# Designing a nanobody against serine O-acetyltransferase

The target is serine O-acetyltransferase from Lactobacillaceae.

Target sequence: MEPIRIGILNLMQNKIETMHNFQKALDLDNVELTFYYSATRYVDRVLDSEITDNMRPLDLEEIKNLDGFIISGSPVEKLDFPQVSYFDEINDLIDQLNQTDIPQLYVCWGAMAALNRIYNIQKKLLPHKVFGIFQNQILKDSKYLENISDNFPAPHARYAEMDHEEMQNNPHLSIKAISENGLLTLAEAVDKNQTFIFSHLEYQKDGLDKEYRRELASPKAKQPLPALNYYSPLDKKPTFAWKQTQLNFYHNWLQSVSEYKLTTC

Starting nanobody, numbered sequentially like the target: QVQLVESGGGLVQPGGSLRLSCVASGFTVSDFTMNWFRQAPGKEREFVAGVAWDDSWRYYADSVKGRFTVSRDDAKNTVYLQMNSLKPEDTGVYYCKRAPTPPGPSLWGQGTQVTVSS

Structure prediction before any mutation:
């Protein structure tokens, strides 16, 4: 039986951690993952062997050989889209994916970029980072939320949001879930196999703690706050409240890729 | 000191209307996302409607969309839930909730009873 082939464009700063996050989240039998990095961002740069041994530069010719595609988040949410050095490369990828019927999963900033490019939804900065574990409300049925209860926990870690009125009023988009603090969690295209997830469901137990520690060490971050509802009050250690949500969501998405492959072969 | 007080519940016939109010004390409602939940006897609380902190977004559970309207009056520090075309399935205790925002925790009101009976 031929493996399900998933391409993943990894735009995160912590590339090896992010690769392991997706490997664990997509750890099902008969799944083959290919990790890409931005060719534009790393032209004429020396990359660590750990990256080049495990990832390759994005090559749009390879899309035709894939059964599904994921675009990760990126730490560039505070930049306007034209200020992102690899934005043209990402737009070329999104345009090509939009011309296919393979299932597409866009994560956090990846979701924002795709919604902007395909549906002209505008990105807005939040007044404060949304950072922590939040309960999420299911507004409409979704096959990606199969076996996931209403008020489900999910980690949110972002500085930006898409314009809510534009999202609600676009007839090609369907908002499936929102966080308890009124932010997007899951949206889907009505007539295409495009899924937009704003939660970092792929993070492992310590993912929010590692992000907090990176911001503490960064001269650009000004007084970052630790993640809400995340550290146990007893031992002050991270909790993995979204583990079951992660497993079920990614299982459901992989199921949709598998079903698509079967109907098109 | 910091509290939410719901009012406006009562007994109403099917097809009728009620307007719930949620008055906040000790904080400014426009700084927070404000939600309405309801709980029928023997059931879990369920989301009904909400208004985002910047008043740019109102969102509704499918079961109430088109019948209920959430709104906010910042001058009165009050959130409203206008409930039209009420059904027996809408019966329950309605709670106003201030959503958590960094660093603030969530806050619940004590609830107001709505009974829709034919």
């Amino acid at each position: 039986m031929e493996p399900i082939r998933i391409g993943i464009l990894n735009l995160m700063q912590n590339k090896i951690e992010t690769m392991h996050n997706f490997q664990k989240a997509l750890d099902l039998d008969n799944v083959e993952l290919t990790f890409y990095y931005s060719a534009t961002r790393y032209v004429d740069r020396v990359l660590d062997s750990e990256i080049t041994d495990n990832m390759r530069p994005l090559d749009l010719e390879e899309i035709k050989n894939l059964d599904g595609f994921i675009i990760s988040g990126s730490p560039v949410e505070k930049l306007d889209f034209p200020q992102v050095s690899y934005f043209d490369e990402i737009n070329d990828l999104i345009d090509q994916l939009n011309q296919t019927d393979i299932p597409q999963l866009y994560v956090c900033w990846g979701a924002m970029a795709a919604l902007n490019r395909i549906y002209n939804i505008q990105k807005k900065l939040l007044p404060h980072k949304v950072f922590g574990i939040f309960q999420n409300q299911i507004l409409k049925d979704s096959k990606y939320l199969e076996n996931i209860s209403d008020n489900f926990p999910a980690p949110h870690a972002r500085y930006a949001e898409m314009d809510h009125e534009e999202m609600q009023n676009n007839p090609h988009l369907s908002i499936k879930a929102i966080s308890e603090n009124g932010l997007l969690t899951l949206a889907e295209a009505v007539d295409k196999n495009q899924t937009f997830i704003f939660s970092h469901l792929e993070y492992q137990k310590d993912g929010l703690d590692k992000e907090y520690r990176r911001e503490l060490a960064s001269p650009k971050a000004k007084q970052p706050l630790p993640a809400l509802n995340y550290y146990s009050p007893l031992d002050k250690k991270p909790t993995f409240a979204w583990k079951q949500t992660q497993l079920n969501f990614y299982h459901n998405w992989l199921q949709s890729v598998s079903e698509y492959k079967l109907t098109t072969c | 000191q910091v509290q939410l007080v719901e009012s406006g519940g009562g007994l109403v016939q099917p097809g009728g209307s009620l307007r719930l109010s949620c008055v906040a004390s000790g904080f400014t409602v426009s700084d927070f996302t404000m939600n309405w939940f309801r709980q029928a006897p023997g059931k879990e609380r369920e989301f009904v409607a909400g208004v985002a902190w910047d008043d740019s977004w109102r969102y509704y559970a499918d079961s109430v969309k088109g019948r209920f309207t959430v709104s906010r009056d910042d001058a009165k520090n009050t959130v409203y839930l206008q409930m039209n075309s009420l059904k027996p399935e809408d019966t329950g205790v309605y709670y106003c909730k201030r959503a958590p925002t960094p660093p603030g925790p969530s806050l619940w009101g004590q609830g107001t009873q709505v009974t829709v009976s034919s």

Every structure and every effect on binding described here comes from computation, with no experiment behind it.

## The CDRs at the target's E180 loop and H164 helix

The first mutant carries N35F in the binder's CDR1, and it ranks lower than the starting design. N35 makes a hydrogen bond to the backbone of the target's E180. A phenylalanine ring cannot make that bond and needs more room, which may be why the mutant has no reliable modelled position on the target.

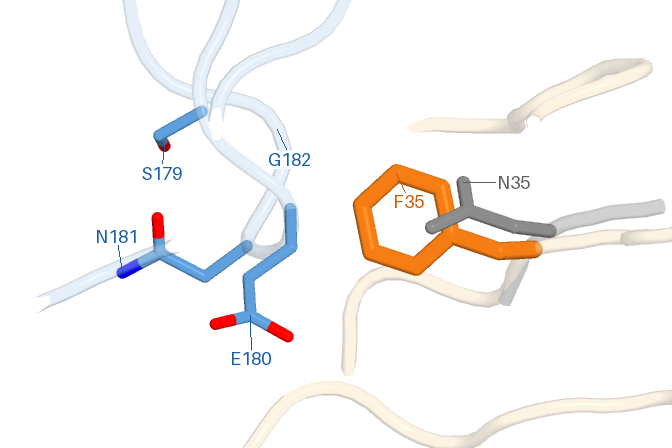
N35F beside the target's S179, E180, N181 and G182, with the old side chain in gray, the new one in orange and target residues in blue. The close-ups each come from a single predicted structure, whose polar contacts are dashed; the text goes by what most predictions agree on, which may be fewer bonds.

W57N, in CDR2, is predicted to be harmful. The tryptophan lies against the target's helical residues H164, Q168 and I178, and also touches G182 and L184. Asparagine is much smaller and more polar, so it probably cannot cover this partly hydrophobic surface. How the mutant docks is uncertain.

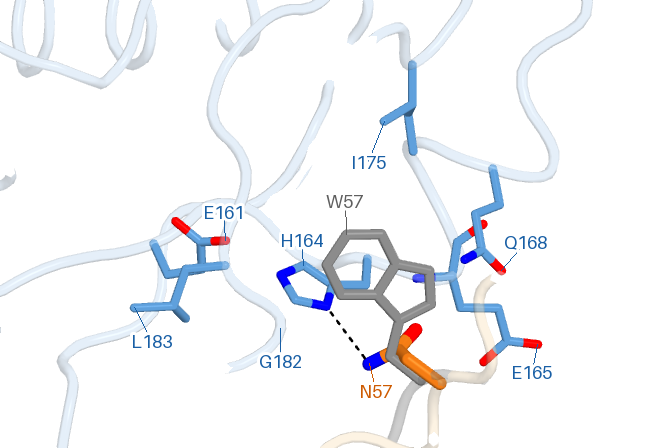
W57N with target residues including H164, Q168, I175 and G182.

In CDR3, A99D also ranks below the starting design. The alanine's methyl group rests on the target's N181, and with aspartate there the complex cannot be modelled with confidence. A plausible reason is that the larger, charged side chain crowds a close fit, right beside the target's acidic E180.

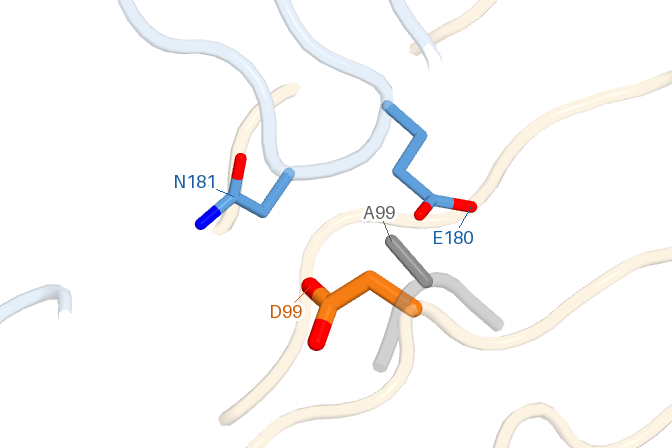
A99D next to the target's E180 and N181.

S106E, further along CDR3, is predicted to be helpful. The serine has no consistent contact with the target, and the glutamate only brings a negative charge near the target's E180, which would ordinarily be unfavorable. The local chemistry therefore does not explain the gain. Other contacts do shift: the binder's D54 gains a hydrogen bond to the target's H164, S56 settles against that same histidine, and Y59 trades the target's G182 for Q137. A small adjustment of the whole binder may be responsible. This mutant becomes the best design so far, and E106 is carried forward.

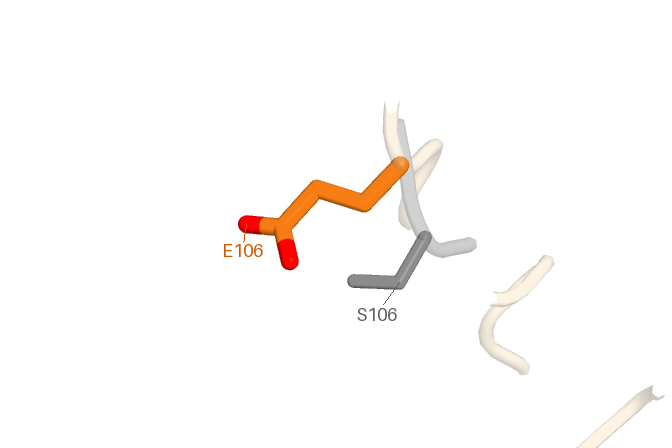
S106E, with no target residue near enough to be drawn.

On this new background, W57Q ranks far lower. In the best design so far, the binder's W57 covers the target's H164, I175, I178 and L184, whereas the glutamine mutant has no dependable docking arrangement. Glutamine is longer than asparagine, but it too lacks a broad nonpolar face. Taken together, the two amides suggest that this patch needs the size and hydrophobic surface of the indole ring.

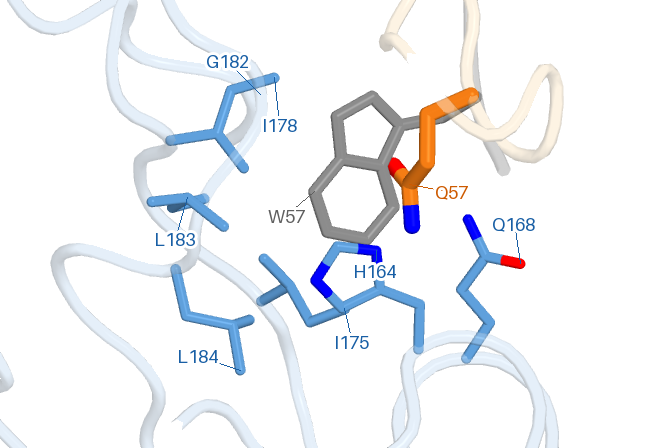
W57Q laid onto the earlier design's pose, with target residues including H164, I175, I178 and L184.

The next mutant combines A99R and P100E in CDR3, and is predicted to be very harmful. Before the change, A99 touches the target's N181, while P100 sits against F134 and E180. Afterwards, the binder's placement is unresolved. Arginine may be too large for the alanine's space, and glutamate removes the proline's rigidity while adding an acid near E180. The effect cannot be divided between the two mutations.

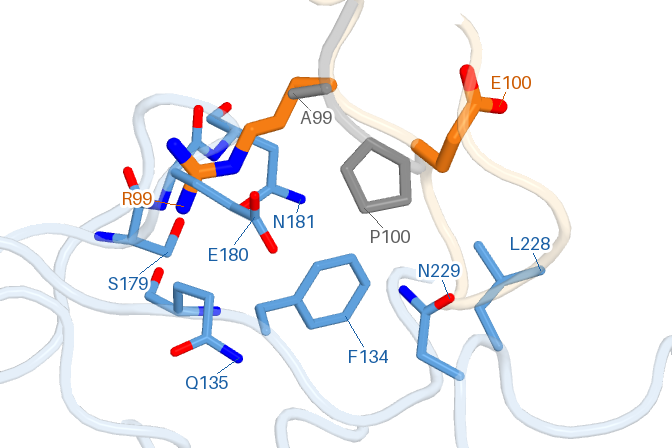
A99R and P100E laid onto the earlier design's pose, near target residues including F134, E180 and N181.

N35D, back in CDR1, falls far below the best design so far. Aspartate has almost the same shape as asparagine, yet the hydrogen bond from N35 to the backbone of the target's E180 gives way to a complex too uncertain to interpret. If the amide donates that bond to a backbone carbonyl, a carboxylate could not replace it, and its charge would also be unwelcome near E180. The right size alone does not appear to be enough here.

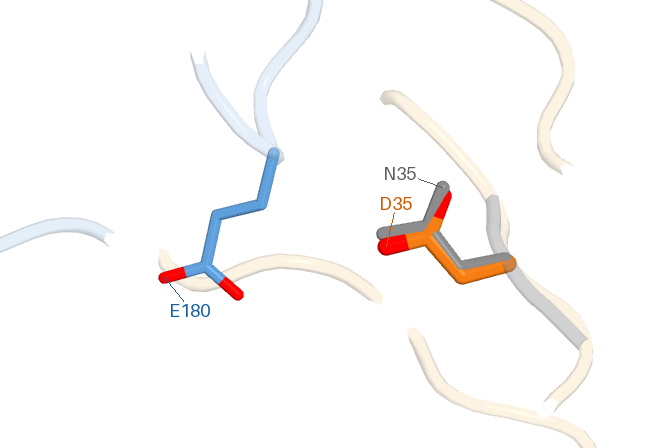
N35D laid onto the earlier design's pose, beside the target's E180.

## CDR1 and the middle of CDR3

Pairing N35Y in CDR1 with G104L in CDR3 gives a mutant that ranks much lower. It gives up the asparagine that bonds to the backbone of the target's E180, along with a glycine that only grazes L228, and no trustworthy complex emerges. The result agrees with the other replacements of N35, all of which remove the amide. Leucine could also restrict the CDR3 backbone, so the loss cannot be assigned to tyrosine alone.

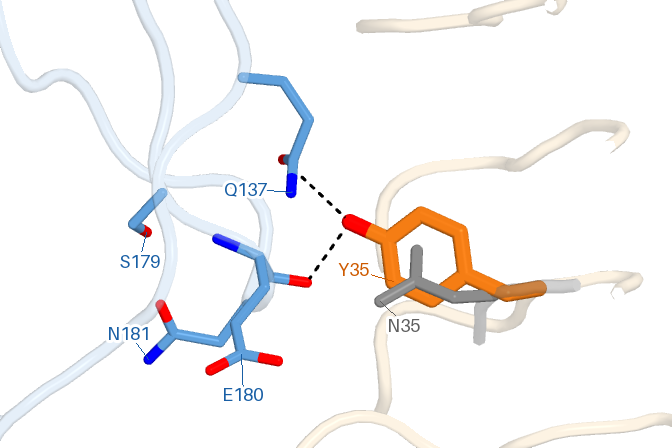
N35Y among the target's Q137, S179, E180 and N181.

T33N in CDR1, together with G104A, is predicted to be strongly harmful. The binder's T33 nestles against the target's loop from E180 to G182, forming hydrogen bonds with the backbone of N181 and G182, while G104 has only its glancing contact with L228. The mutant's orientation is in doubt. Asparagine can form hydrogen bonds, but it holds its polar atoms farther out than threonine holds its hydroxyl, which may spoil the fit. Both mutants that replace G104 rank far lower, although neither tests that position by itself.

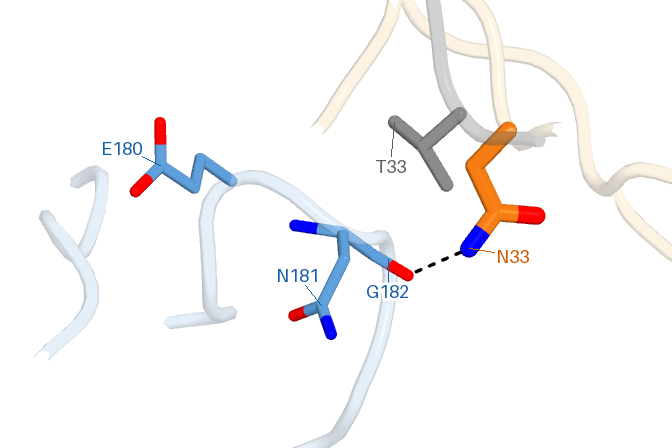
T33N beside the target's E180, N181 and G182.

A single CDR3 mutation, P102E, ranks far lower than the best design so far. The proline leans on the target's H128 and L228, and the model offers no convincing placement for the glutamate mutant. Exchanging a ring for a flexible, charged chain probably suits the neighboring leucine poorly, and it may loosen the binder's loop as well.

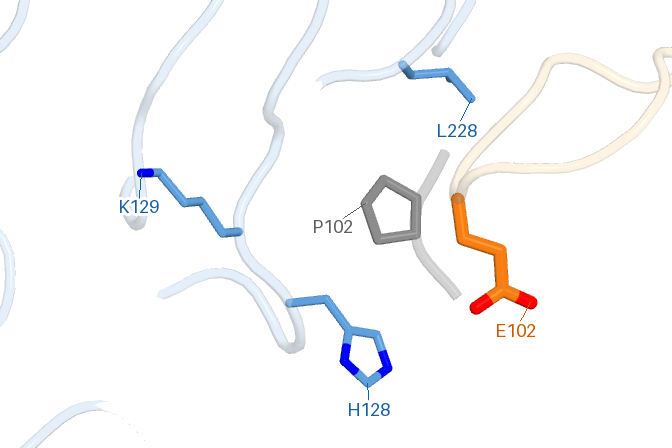
P102E near the target's H128, K129 and L228.

For T33R in CDR1 combined with P100L in CDR3, the prediction is again very harmful. The original threonine bonds to the backbone of the target's N181 and G182, and the proline contacts F134 and E180. None of these contacts can be followed in the mutant, whose docking is unreliable. Arginine seems too long for so close an approach to the backbone, while leucine keeps the nonpolar character of proline but loses its constraint on the loop. Either mutation, or both, could account for the drop.

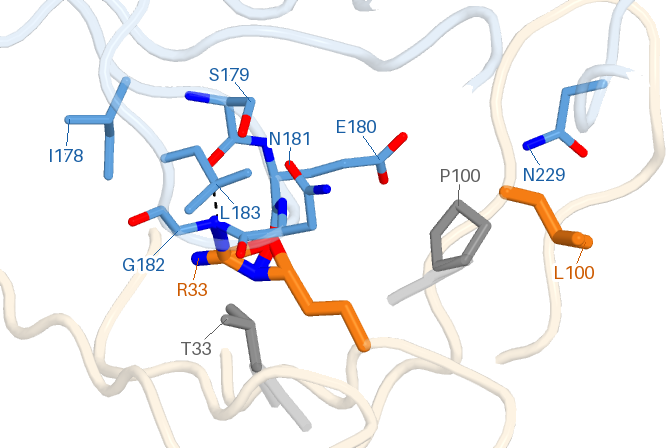
T33R and P100L with the target's I178 to L183 segment and N229.

## CDR2, CDR3 and the surrounding target surface

D54F, in CDR2, ranks far higher. The aspartate touches the target's H164 and forms a hydrogen bond with it, whereas the phenylalanine lies along a different stretch, made up of the target's K124, L125, L126 and P127. Leucine and proline offer nonpolar surface that suits an aromatic ring, and covering it is a likely source of the gain.

The neighbors rearrange too. The binder's D55 takes over the packing and hydrogen bonding at H164 as S56 lets go of it, W53 meets the target's P127, and W57 loses its contact with L184. The binder thus reaches a new patch while keeping a polar partner for the histidine. F54 joins E106 in the best design so far.

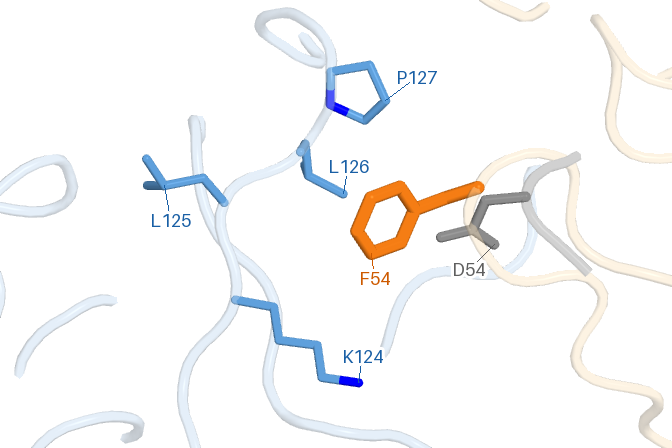
D54F, with the old binder laid onto the new pose, beside the target's K124, L125, L126 and P127.

The combination of T33S in CDR1 and P102Y in CDR3 is predicted to be helpful. Serine keeps the threonine's contact with the target's N181 and its hydrogen bond to that residue's backbone, so the short hydroxyl side chain seems to be what this site uses. At position 102, proline touches the target's H128, F134 and L228. Tyrosine retains L228, extends to L225 and forms a hydrogen bond with the backbone of P226. Unlike glutamate, it offers a ring to the leucines as well as an uncharged polar tip.

Elsewhere, the binder's framework residue F37 meets the target's Q137, and the backbone of P100 gains a hydrogen bond to N181. The more visible change is at position 102, but neither mutation is tested alone, so the credit belongs to the pair. Both are carried into the best design so far.

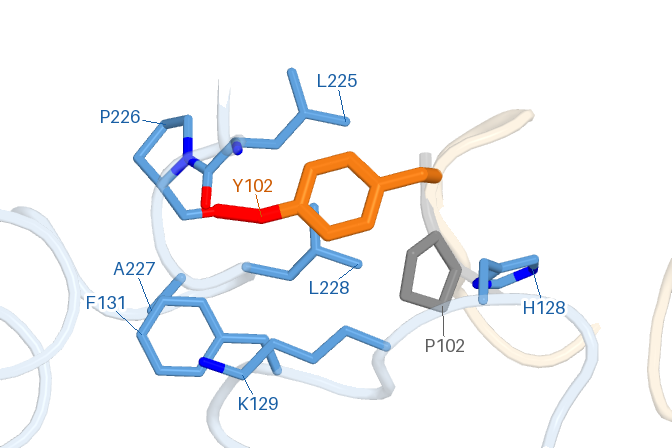
P102Y with target residues including H128, L225, P226 and L228.

With D55G in CDR2, the design ranks much lower. D55 rests against the target's H164 and forms a hydrogen bond with it, while glycine keeps no lasting contact with the target. The loss suggests that this polar interaction matters once position 54 is a phenylalanine, though added flexibility in the loop may contribute. The aspartate stays.

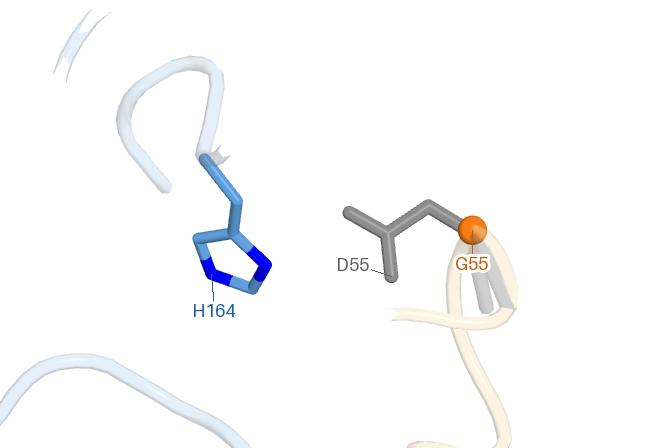
D55G beside the target's H164.

A99G, in CDR3, is predicted to be harmful. Alanine fits against the target's E180 and N181, but glycine merely brushes E180, and the backbone of the binder's P100 loses its hydrogen bond to N181. The binder's W53 gains a hydrogen bond to the N181 backbone and D62 reaches the target's K140, apparently without making up the difference. Since aspartate also ranks lower here, position 99 seems to call for a side chain that fills a small space without crowding it.

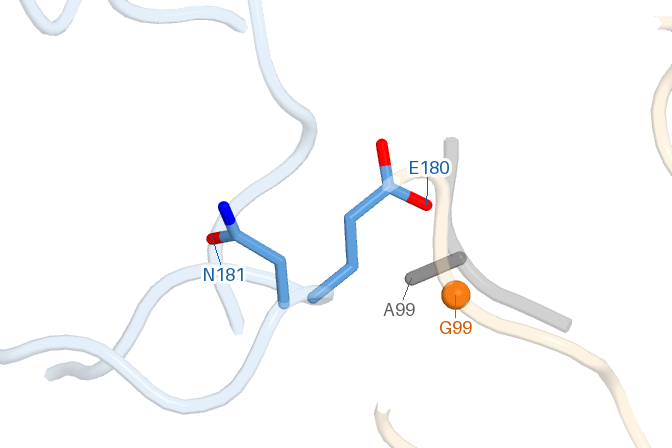
A99G next to the target's E180 and N181.

## The resulting interface

The best design overall carries T33S, D54F, P102Y and S106E. It ranks far higher than the starting nanobody, and its interface is modelled with confidence.

Its sequence is: QVQLVESGGGLVQPGGSLRLSCVASGFTVSDFSMNWFRQAPGKEREFVAGVAWFDSWRYYADSVKGRFTVSRDDAKNTVYLQMNSLKPEDTGVYYCKRAPTYPGPELWGQGTQVTVSS

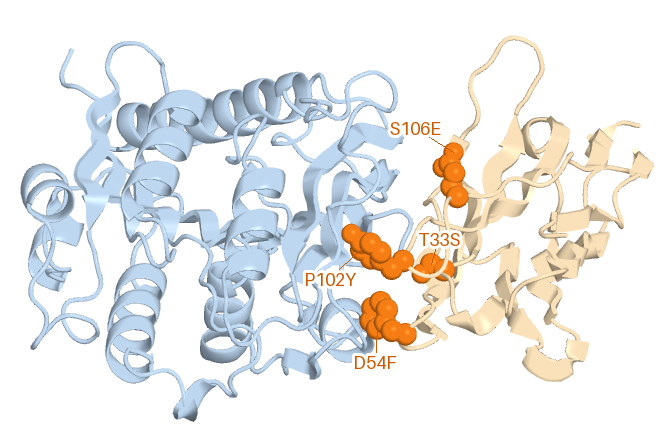
The whole final complex, with the target in pale blue, the binder in pale orange and the side chains that differ from the start as orange spheres.

At the target's loop from E180 to G182, the predictions favor small, closely fitting binder residues: a short hydroxyl side chain at 33, asparagine at 35 and alanine at 99. P100 packs alongside them and is best kept, although it is replaced only in double mutants. The binder's K97 forms a salt bridge with E180, and its framework residues F37 and F47 meet the target's Q137, but these positions are untested.

Around that loop, the predictions favor aromatic side chains on nonpolar surfaces. The binder's W57 covers the target's H164, I175 and I178, F54 lies against L126, P127 and L183, and Y102, introduced together with S33, reaches L225 and L228. D55 supplies the polar partner for the target's H164. Glutamate at 106 is also favored, though no direct attraction explains it.

The changes to avoid, by these predictions, are bulky or acidic residues at 35 and 99, polar amides in place of W57, glutamate at 102, and glycine at 55 or 99. Larger side chains at 33 and 104 are suspect too, on the weaker evidence of paired mutations.